Engineer: The target is a bacterial tRNA uridine(34) hydroxylase N-terminal domain-containing protein: MEKQYRVLLYYQYVPIEDPETFTAEHLAFCKELGLLGRILVSAEGLNGTVSGTIEQTDKYMQALKEDPRFASMPIKIDEADGHAFKKCTSVIGMN

The starting nanobody, numbered sequentially, is: QVQLQESGGGLVQAGGSLRLSCAASGSTFSIFLMGWYRQAPGKEREFVAGISRIGRTNYADSVKGRFTISRDNAKNTVYLQMNSLKPEDTAVYYCAVSTGFRVSINNMRPSDMSYWGQGTQVTVSS

The two are predicted to dock like this:
């Protein structure tokens, strides 16, 4: 039948003014939604891989689209039967 | 879309207190930053206070120690407790929110806010 989960993969090179605040707020939001995965944040952009239900990933993608920095960011979407990750982490990185 | 409704404004004597509330409705799950701005007649709209989704706060220097911002994420509501009010605080107070991940608590410019309330009048008499 229909698969109930998705894996999202995305990246965008774009200035992120306050990456520490972005990371803290973004991680809390992902945990609230129930997403699992790994998201790398830096002053130069965003690189993430997350999994969740159809509803969870729809909400996450909508939040990304509401931010002009990410509104046109390509997101690769794969269907899945369950979560691909054990936990949700967000990491500040320097490239 | 998000709709914002302010309440709690009114007329108060100098030294008094008011508590403003702003309830958000609609697609509220992506609200990250909530805040209050004010505008006196003939003046530009100015930042008063802001609060992040995880509870970090920032205040304009003119209100520090007198005003306290708080939020109830379950109710999608932000509050502004205004104590020791002065005639200079007289203005229309606007609630504003930012959606998506773009706004830092340390630099809440009006142009970065996504949705605005219609405002509530606060008048402080001397």
């Amino acid at each position: 039948m229909e698969k109930q989960y998705r894996v999202l993969l995305y990246y965008q090179y774009v200035p992120i003014e306050d990456p520490e605040t972005f990371t803290a707020e973004h991680l809390a939001f992902c945990k609230e939604l129930g997403l699992l995965g790994r998201i790398l944040v830096s002053a130069e952009g965003l690189n993430g891989t997350v999994s969740g239900t159809i509803e969870q990933t729809d909400k996450y993608m909508q939040a990304l689209k509401e931010d002009p920095r990410f509104a046109s960011m390509p997101i690769k979407i794969d269907e899945a039967d369950g979560h691909a990750f054990k936990k949700c982490t967000s990491v500040i990185g320097m490239n | 879309q998000v709709q914002l409704q302010e309440s709690g404004g009114g007329l108060v004597q100098a030294g008094g207190s008011l508590r403003l509330s702003c309830a958000a409705s609609g697609s509220t799950f992506s609200i990250f930053l909530m805040g209050w701005y004010r505008q006196a007649p003939g003046k530009e709209r100015e930042f008063v206070a802001g609060i992040s989704r995880i509870g970090r706060t920032n205040y304009a220097d003119s209100v520090k120690g007198r005003f306290t911002i708080s939020r109830d994420n379950a109710k999608n509501t932000v509050y502004l407790q205004m104590n020791s009010l002065k005639p200079e605080d007289t203005a229309v107070y606007y609630c504003a929110v930012s959606t998506g991940f773009r706004v830092s608590i340390n630099n809440m410019r009006p142009s970065d806010m996504s949705y605005w309330g219609q405002g509530t009048q606060v008048t402080v008499s001397s």

Analyst: All structures and outcomes here come from computation, not measurement.

Engineer: Compared with the starting design, do I54F, V103G and N106S improve binding?

Analyst: Yes, predicted binding improves. In CDR2, I54 lies against target A24 and E25, while the larger F54 covers E25, A28 and F29 along that helix. In CDR3, S106 gains a hydrogen bond to target D18, and position 103 stays uninvolved. Binder R56 adds a salt bridge to target E25. The credit can't be divided, and this variant becomes the incumbent.

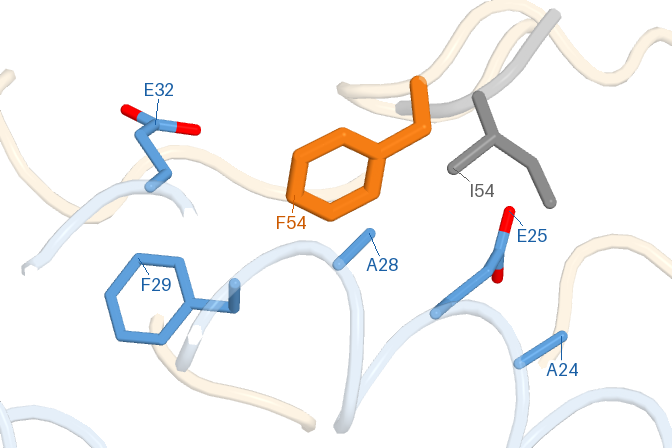
I54F near target E25, A28 and F29, with the old side chain gray, the new one orange and target residues blue. The close-ups each come from a single predicted structure, whose polar contacts are dashed; the text follows the consensus of the predictions, so the two can differ.

Engineer: What would you anticipate from F32P, F54I and P110E?

Analyst: A large predicted decline. In CDR1, proline loses the contact F32 makes with target E25, and I54 gives up target A28 and F29. Position 110 has no lasting contact either way. Removing two rings from this helix is a plausible cause.

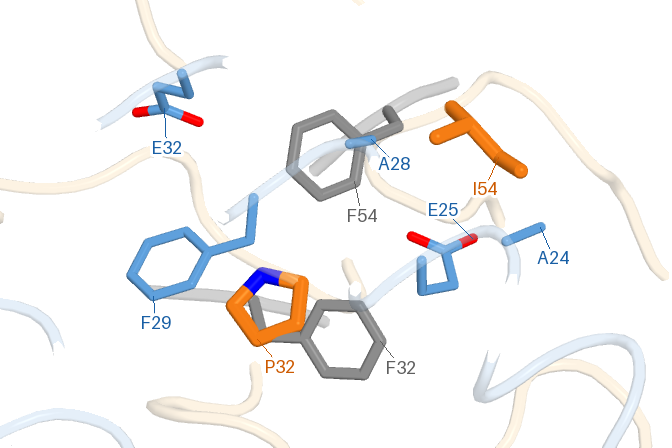
F54I and F32P near target E25, A28 and F29.

Engineer: Do S52A and S106N leave binding unchanged?

Analyst: No, predicted binding goes down. Alanine lacks the hydroxyl that bonds CDR2's S52 to target E25, and binder R56 loses its salt bridge there too. N106 hydrogen-bonds to target D18 and T21, so the loss around E25 seems the likelier cause.

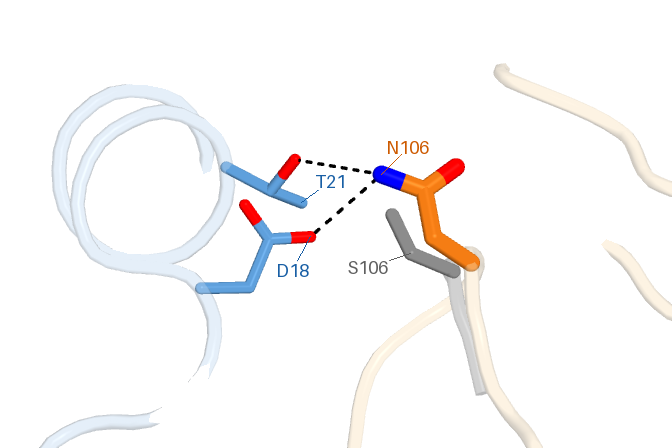
S106N beside target D18 and T21.

Engineer: After S30I and P110E, does the binder attach better?

Analyst: Yes, it is predicted to, and both replacements carry forward. CDR1's position 30 trades a hydrogen bond to target E66 for hydrophobic contact with target F29, while binder T99 picks up a bond to E66. E110 stays off the interface, though its contribution isn't separated.

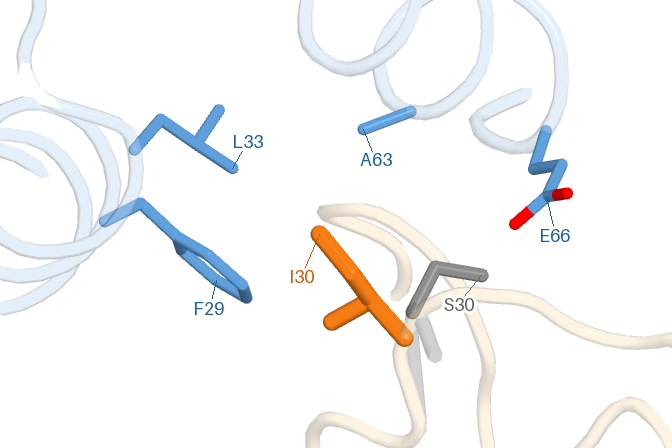
S30I near target F29 and E66.

Engineer: Against the incumbent, does R53D improve binding?

Analyst: No, predicted binding falls sharply. CDR2's R53 rests against target E32 and forms a salt bridge with it. The variant has no reliable placement, but a short acidic side chain would presumably forfeit that bridge and repel the glutamate.

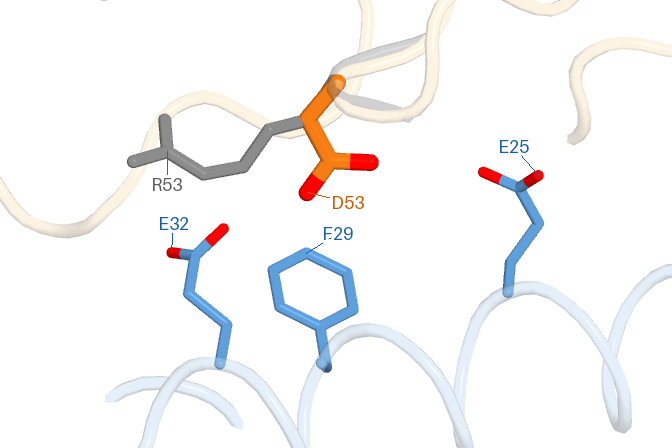
R53D laid onto the earlier design's pose, near target E25, F29 and E32.

Engineer: What would you expect from I30L and G100S?

Analyst: A large predicted decline. Leucine leaves target F29 for Q62, A63 and E66. CDR3's G100 only grazes the target, whereas serine presses against target D67, and binder R56 loses its bridge to E25. Isoleucine's shape or glycine's compactness may matter.

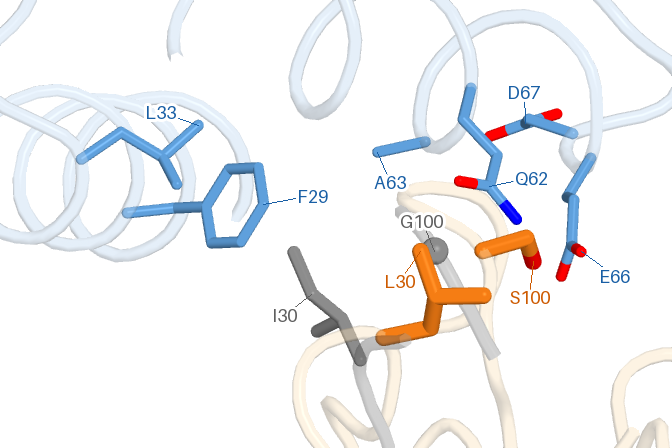
I30L and G100S near target F29, A63, E66 and D67.

Engineer: Is binding unchanged by R53P, S106L and R109H?

Analyst: No, predicted binding drops steeply, and the binder can't be placed with confidence. The replacements remove side chains that pair with three target acids: R53 with E32, S106 with D18, and CDR3's R109 with E17. Any of these losses could contribute.

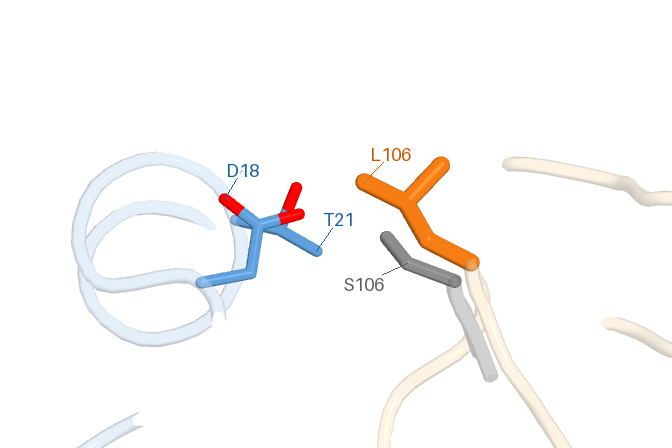
S106L near target D18 and T21.

Engineer: Does the binder attach better with S52V and N107R?

Analyst: No, far less well in the prediction. Valine touches target E25 but can't replace serine's hydrogen bond, and the bridge from binder R56 disappears, as in the variant with A52. Position 107 only skims target E17 either way, which again points toward position 52.

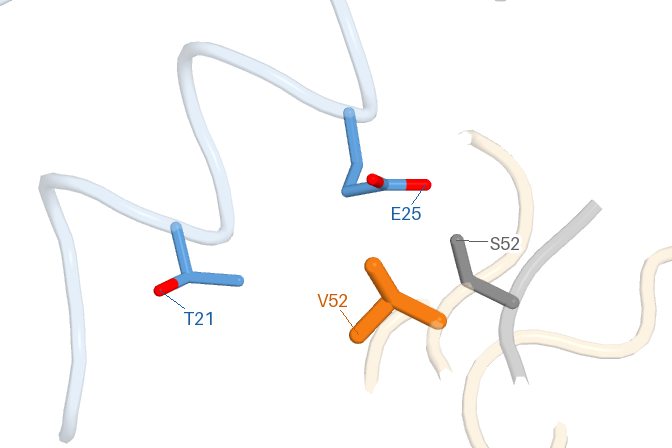
S52V beside target T21 and E25.

Engineer: Do I30S, F54I and I105V improve on the incumbent?

Analyst: No, predicted binding declines. S30 regains its bond to target E66 and I54 returns to target A24 and E25, but both lose target F29. CDR3's position 105 loses a faint contact with target T21. Covering F29 appears more valuable than the restored contacts.

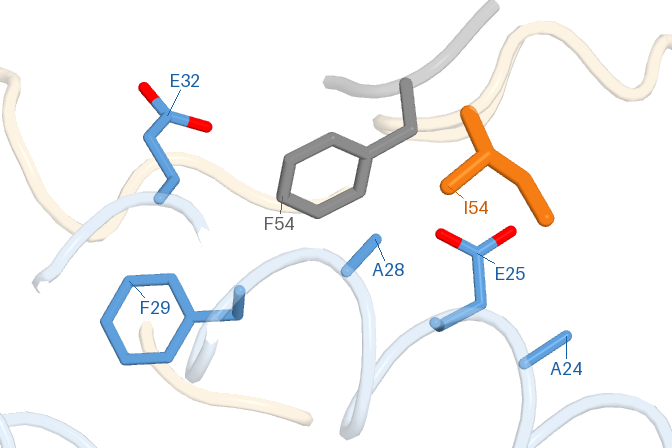
F54I near target A24, E25, A28 and F29.

Engineer: What would you anticipate from R53H, R56K and F101H?

Analyst: A large predicted decline, with no dependable binding position. The two arginines bridge to target E32 and E25, while CDR3's F101 nestles among target H26, F29, Y60, A63 and L64. Histidine is mostly uncharged and more polar than phenylalanine, so it may suit neither site, but no replacement is isolated.

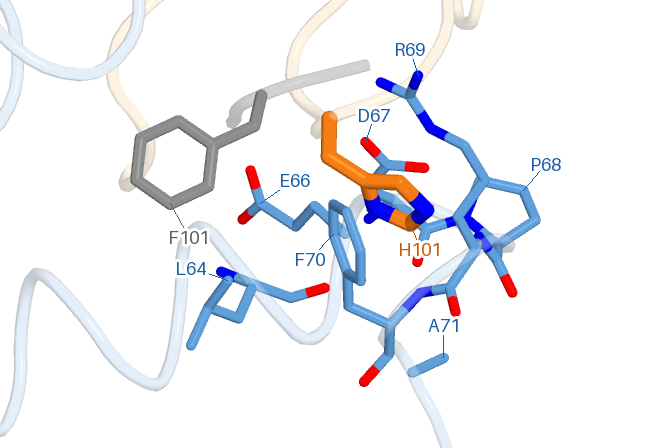
F101H laid onto the earlier design's pose, near target L64, D67 and R69.

Engineer: Does F54A leave binding unchanged?

Analyst: No, predicted binding goes down. Alanine makes a backbone hydrogen bond to target E25 but loses the ring's packing against E25, A28 and F29. This lone replacement supports a contribution from the ring itself.

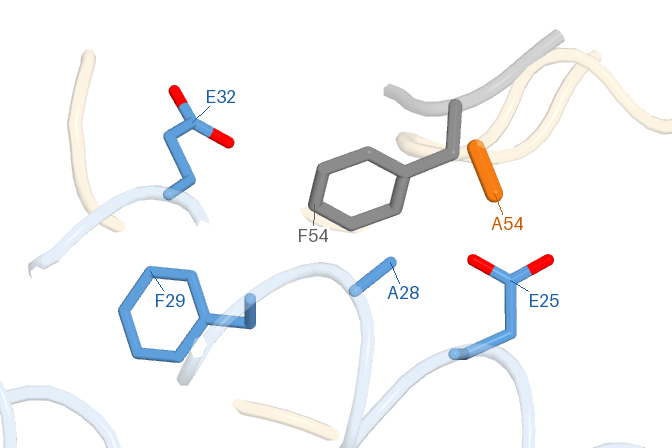
F54A near target E25, A28 and F29.

Engineer: With F54W, R56K and R102N, does the binder attach better?

Analyst: No, it is predicted to attach much less well. Tryptophan keeps the ring contacts and adds a hydrogen bond to target E32. CDR3's N102 keeps target P68 and adds a backbone bond to D67. Lysine, however, loses the salt bridge to target E25. Arginine's reach may matter, although the other replacements could share the blame.

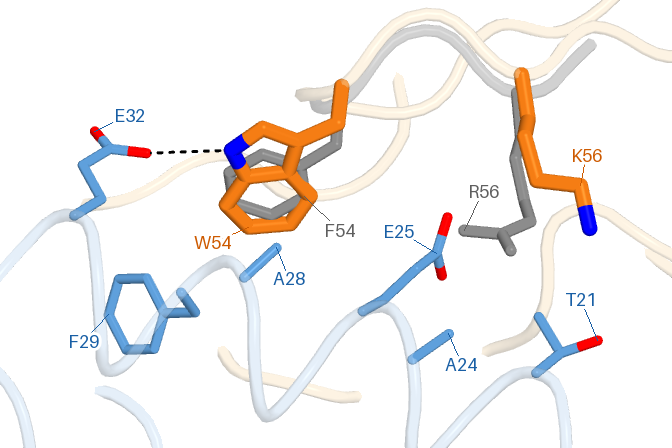
F54W and R56K near target T21, E25, F29 and E32.

Engineer: Compared with the incumbent, do F32I and S52K improve binding?

Analyst: No, predicted binding declines sharply, and no trustworthy arrangement emerges. The ring against target E25 and F29 goes, along with serine's bond to E25. Lysine's charge complements glutamate, but its length may not fit.

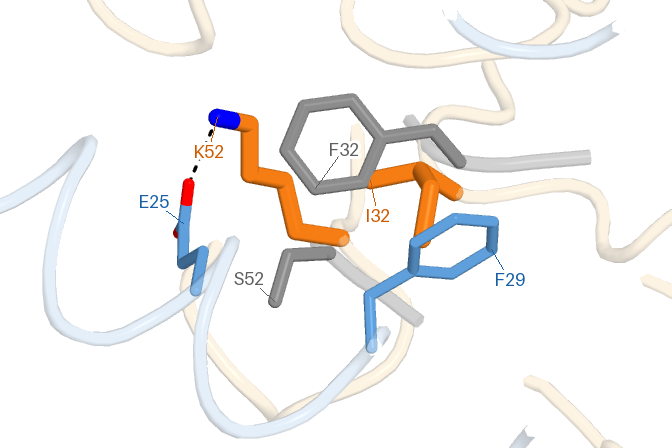
F32I and S52K near target E25 and F29.

Engineer: What outcome would you expect from F101A and S106K?

Analyst: A large predicted decline. Alanine keeps a backbone bond to target R69 but vacates the largely hydrophobic pocket around target F29, Y60 and L64. K106 forms a salt bridge with target D18, so the emptied pocket is the likelier cause.

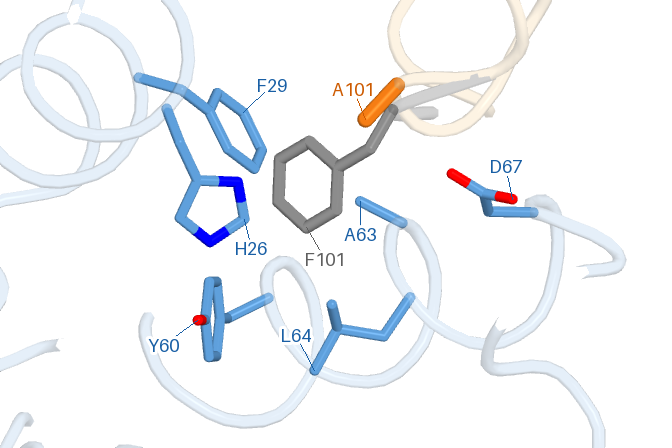
F101A among target H26, F29, Y60, A63 and L64.

Engineer: Does F32Y leave binding unchanged?

Analyst: No, predicted binding goes up, making this the incumbent. Tyrosine keeps the ring against target E25 and F29 and adds a hydrogen bond to E25. Its hydroxyl seems to add a polar partner without sacrificing packing.

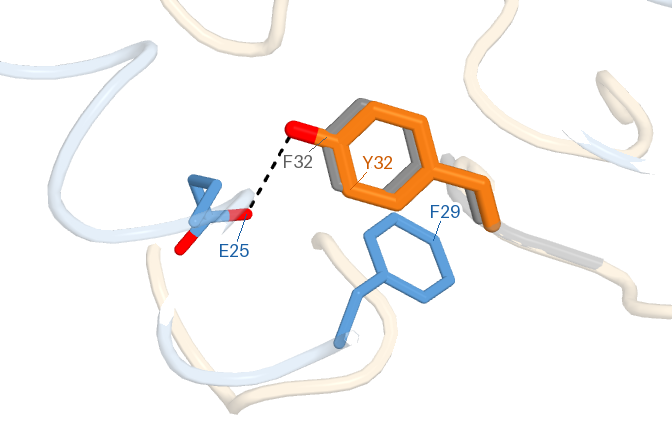
F32Y beside target E25 and F29.

Engineer: After F29Y, Y32L and G100L, does the binder attach better?

Analyst: No, far less well by prediction, and its placement is uncertain. The binder's own F29, in CDR1, lies against target Q62 and A63, where a hydroxyl may not fit. L32 gives up the ring and the bond to target E25, and L100 may crowd the interface. Their effects can't be separated.

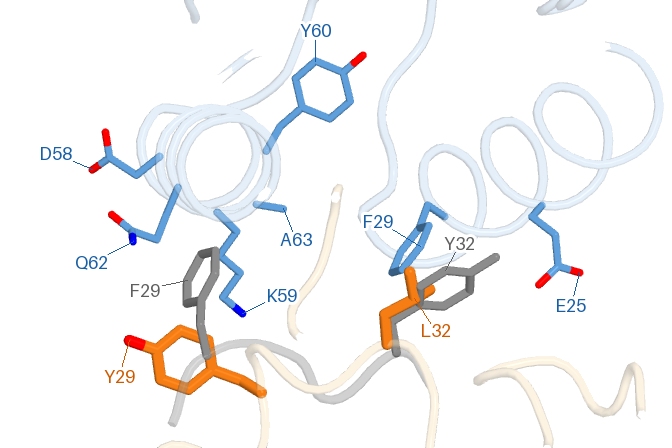
F29Y and Y32L laid onto the earlier design's pose, near target E25, F29, Q62 and A63.

Engineer: Does F101M improve on the incumbent?

Analyst: No, predicted binding is on a par, so the incumbent stays. Methionine touches target E25 and F29 but loses H26, Y60, A63 and L64. A sizeable hydrophobic side chain may suffice, though the contacts don't explain why this costs so little.

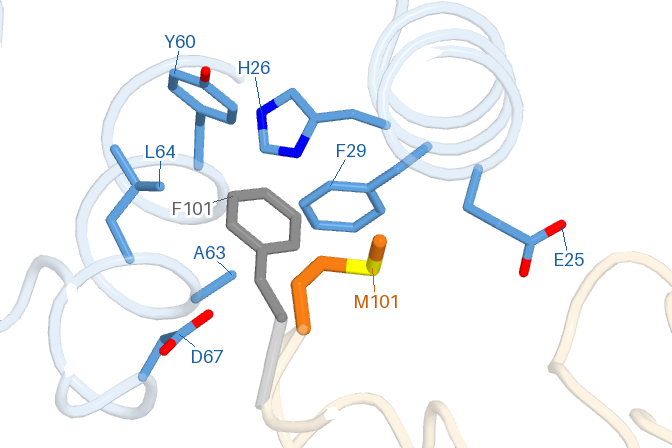
F101M near target E25, H26, F29, Y60 and L64.

Engineer: Which design is best overall?

Analyst: The one carrying S30I, F32Y, I54F, V103G, N106S and P110E, predicted to bind far better than the start, with a confidently modelled interface: QVQLQESGGGLVQAGGSLRLSCAASGSTFIIYLMGWYRQAPGKEREFVAGISRFGRTNYADSVKGRFTISRDNAKNTVYLQMNSLKPEDTAVYYCAVSTGFRGSISNMRESDMSYWGQGTQVTVSS

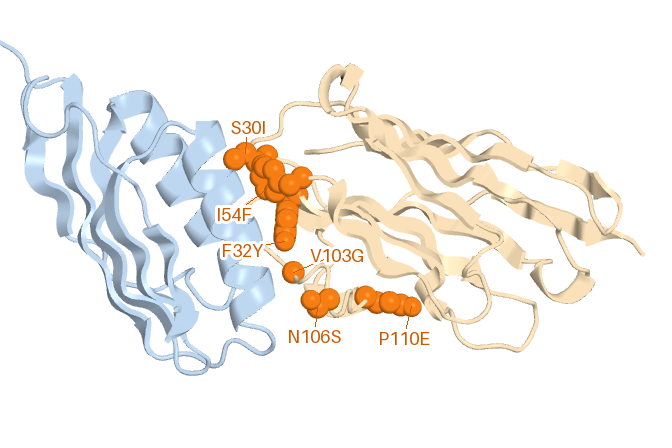
The final complex, with the target pale blue, the binder pale orange and side chains that differ from the start as orange spheres.

Engineer: What does this target want from a binder?

Analyst: The predictions favor hydrophobic cover around target F29, bordered by partners for the target's acids. On the binder, that means isoleucine at 30, tyrosine at 32, phenylalanine at 54, and phenylalanine or methionine at 101. Target E25 takes hydrogen bonds from S52 and Y32 and a salt bridge from R56, while target E32 pairs with R53. In CDR3, T99, S106 and R109 meet target E66, D18 and E17.

The predictions argue most directly against aspartate at 53 and alanine at 54. Combined replacements also suggest avoiding the loss of serine at 52 or the ring at 32, lysine at 56, anything larger than glycine at 100, and a small or polar side chain at 101.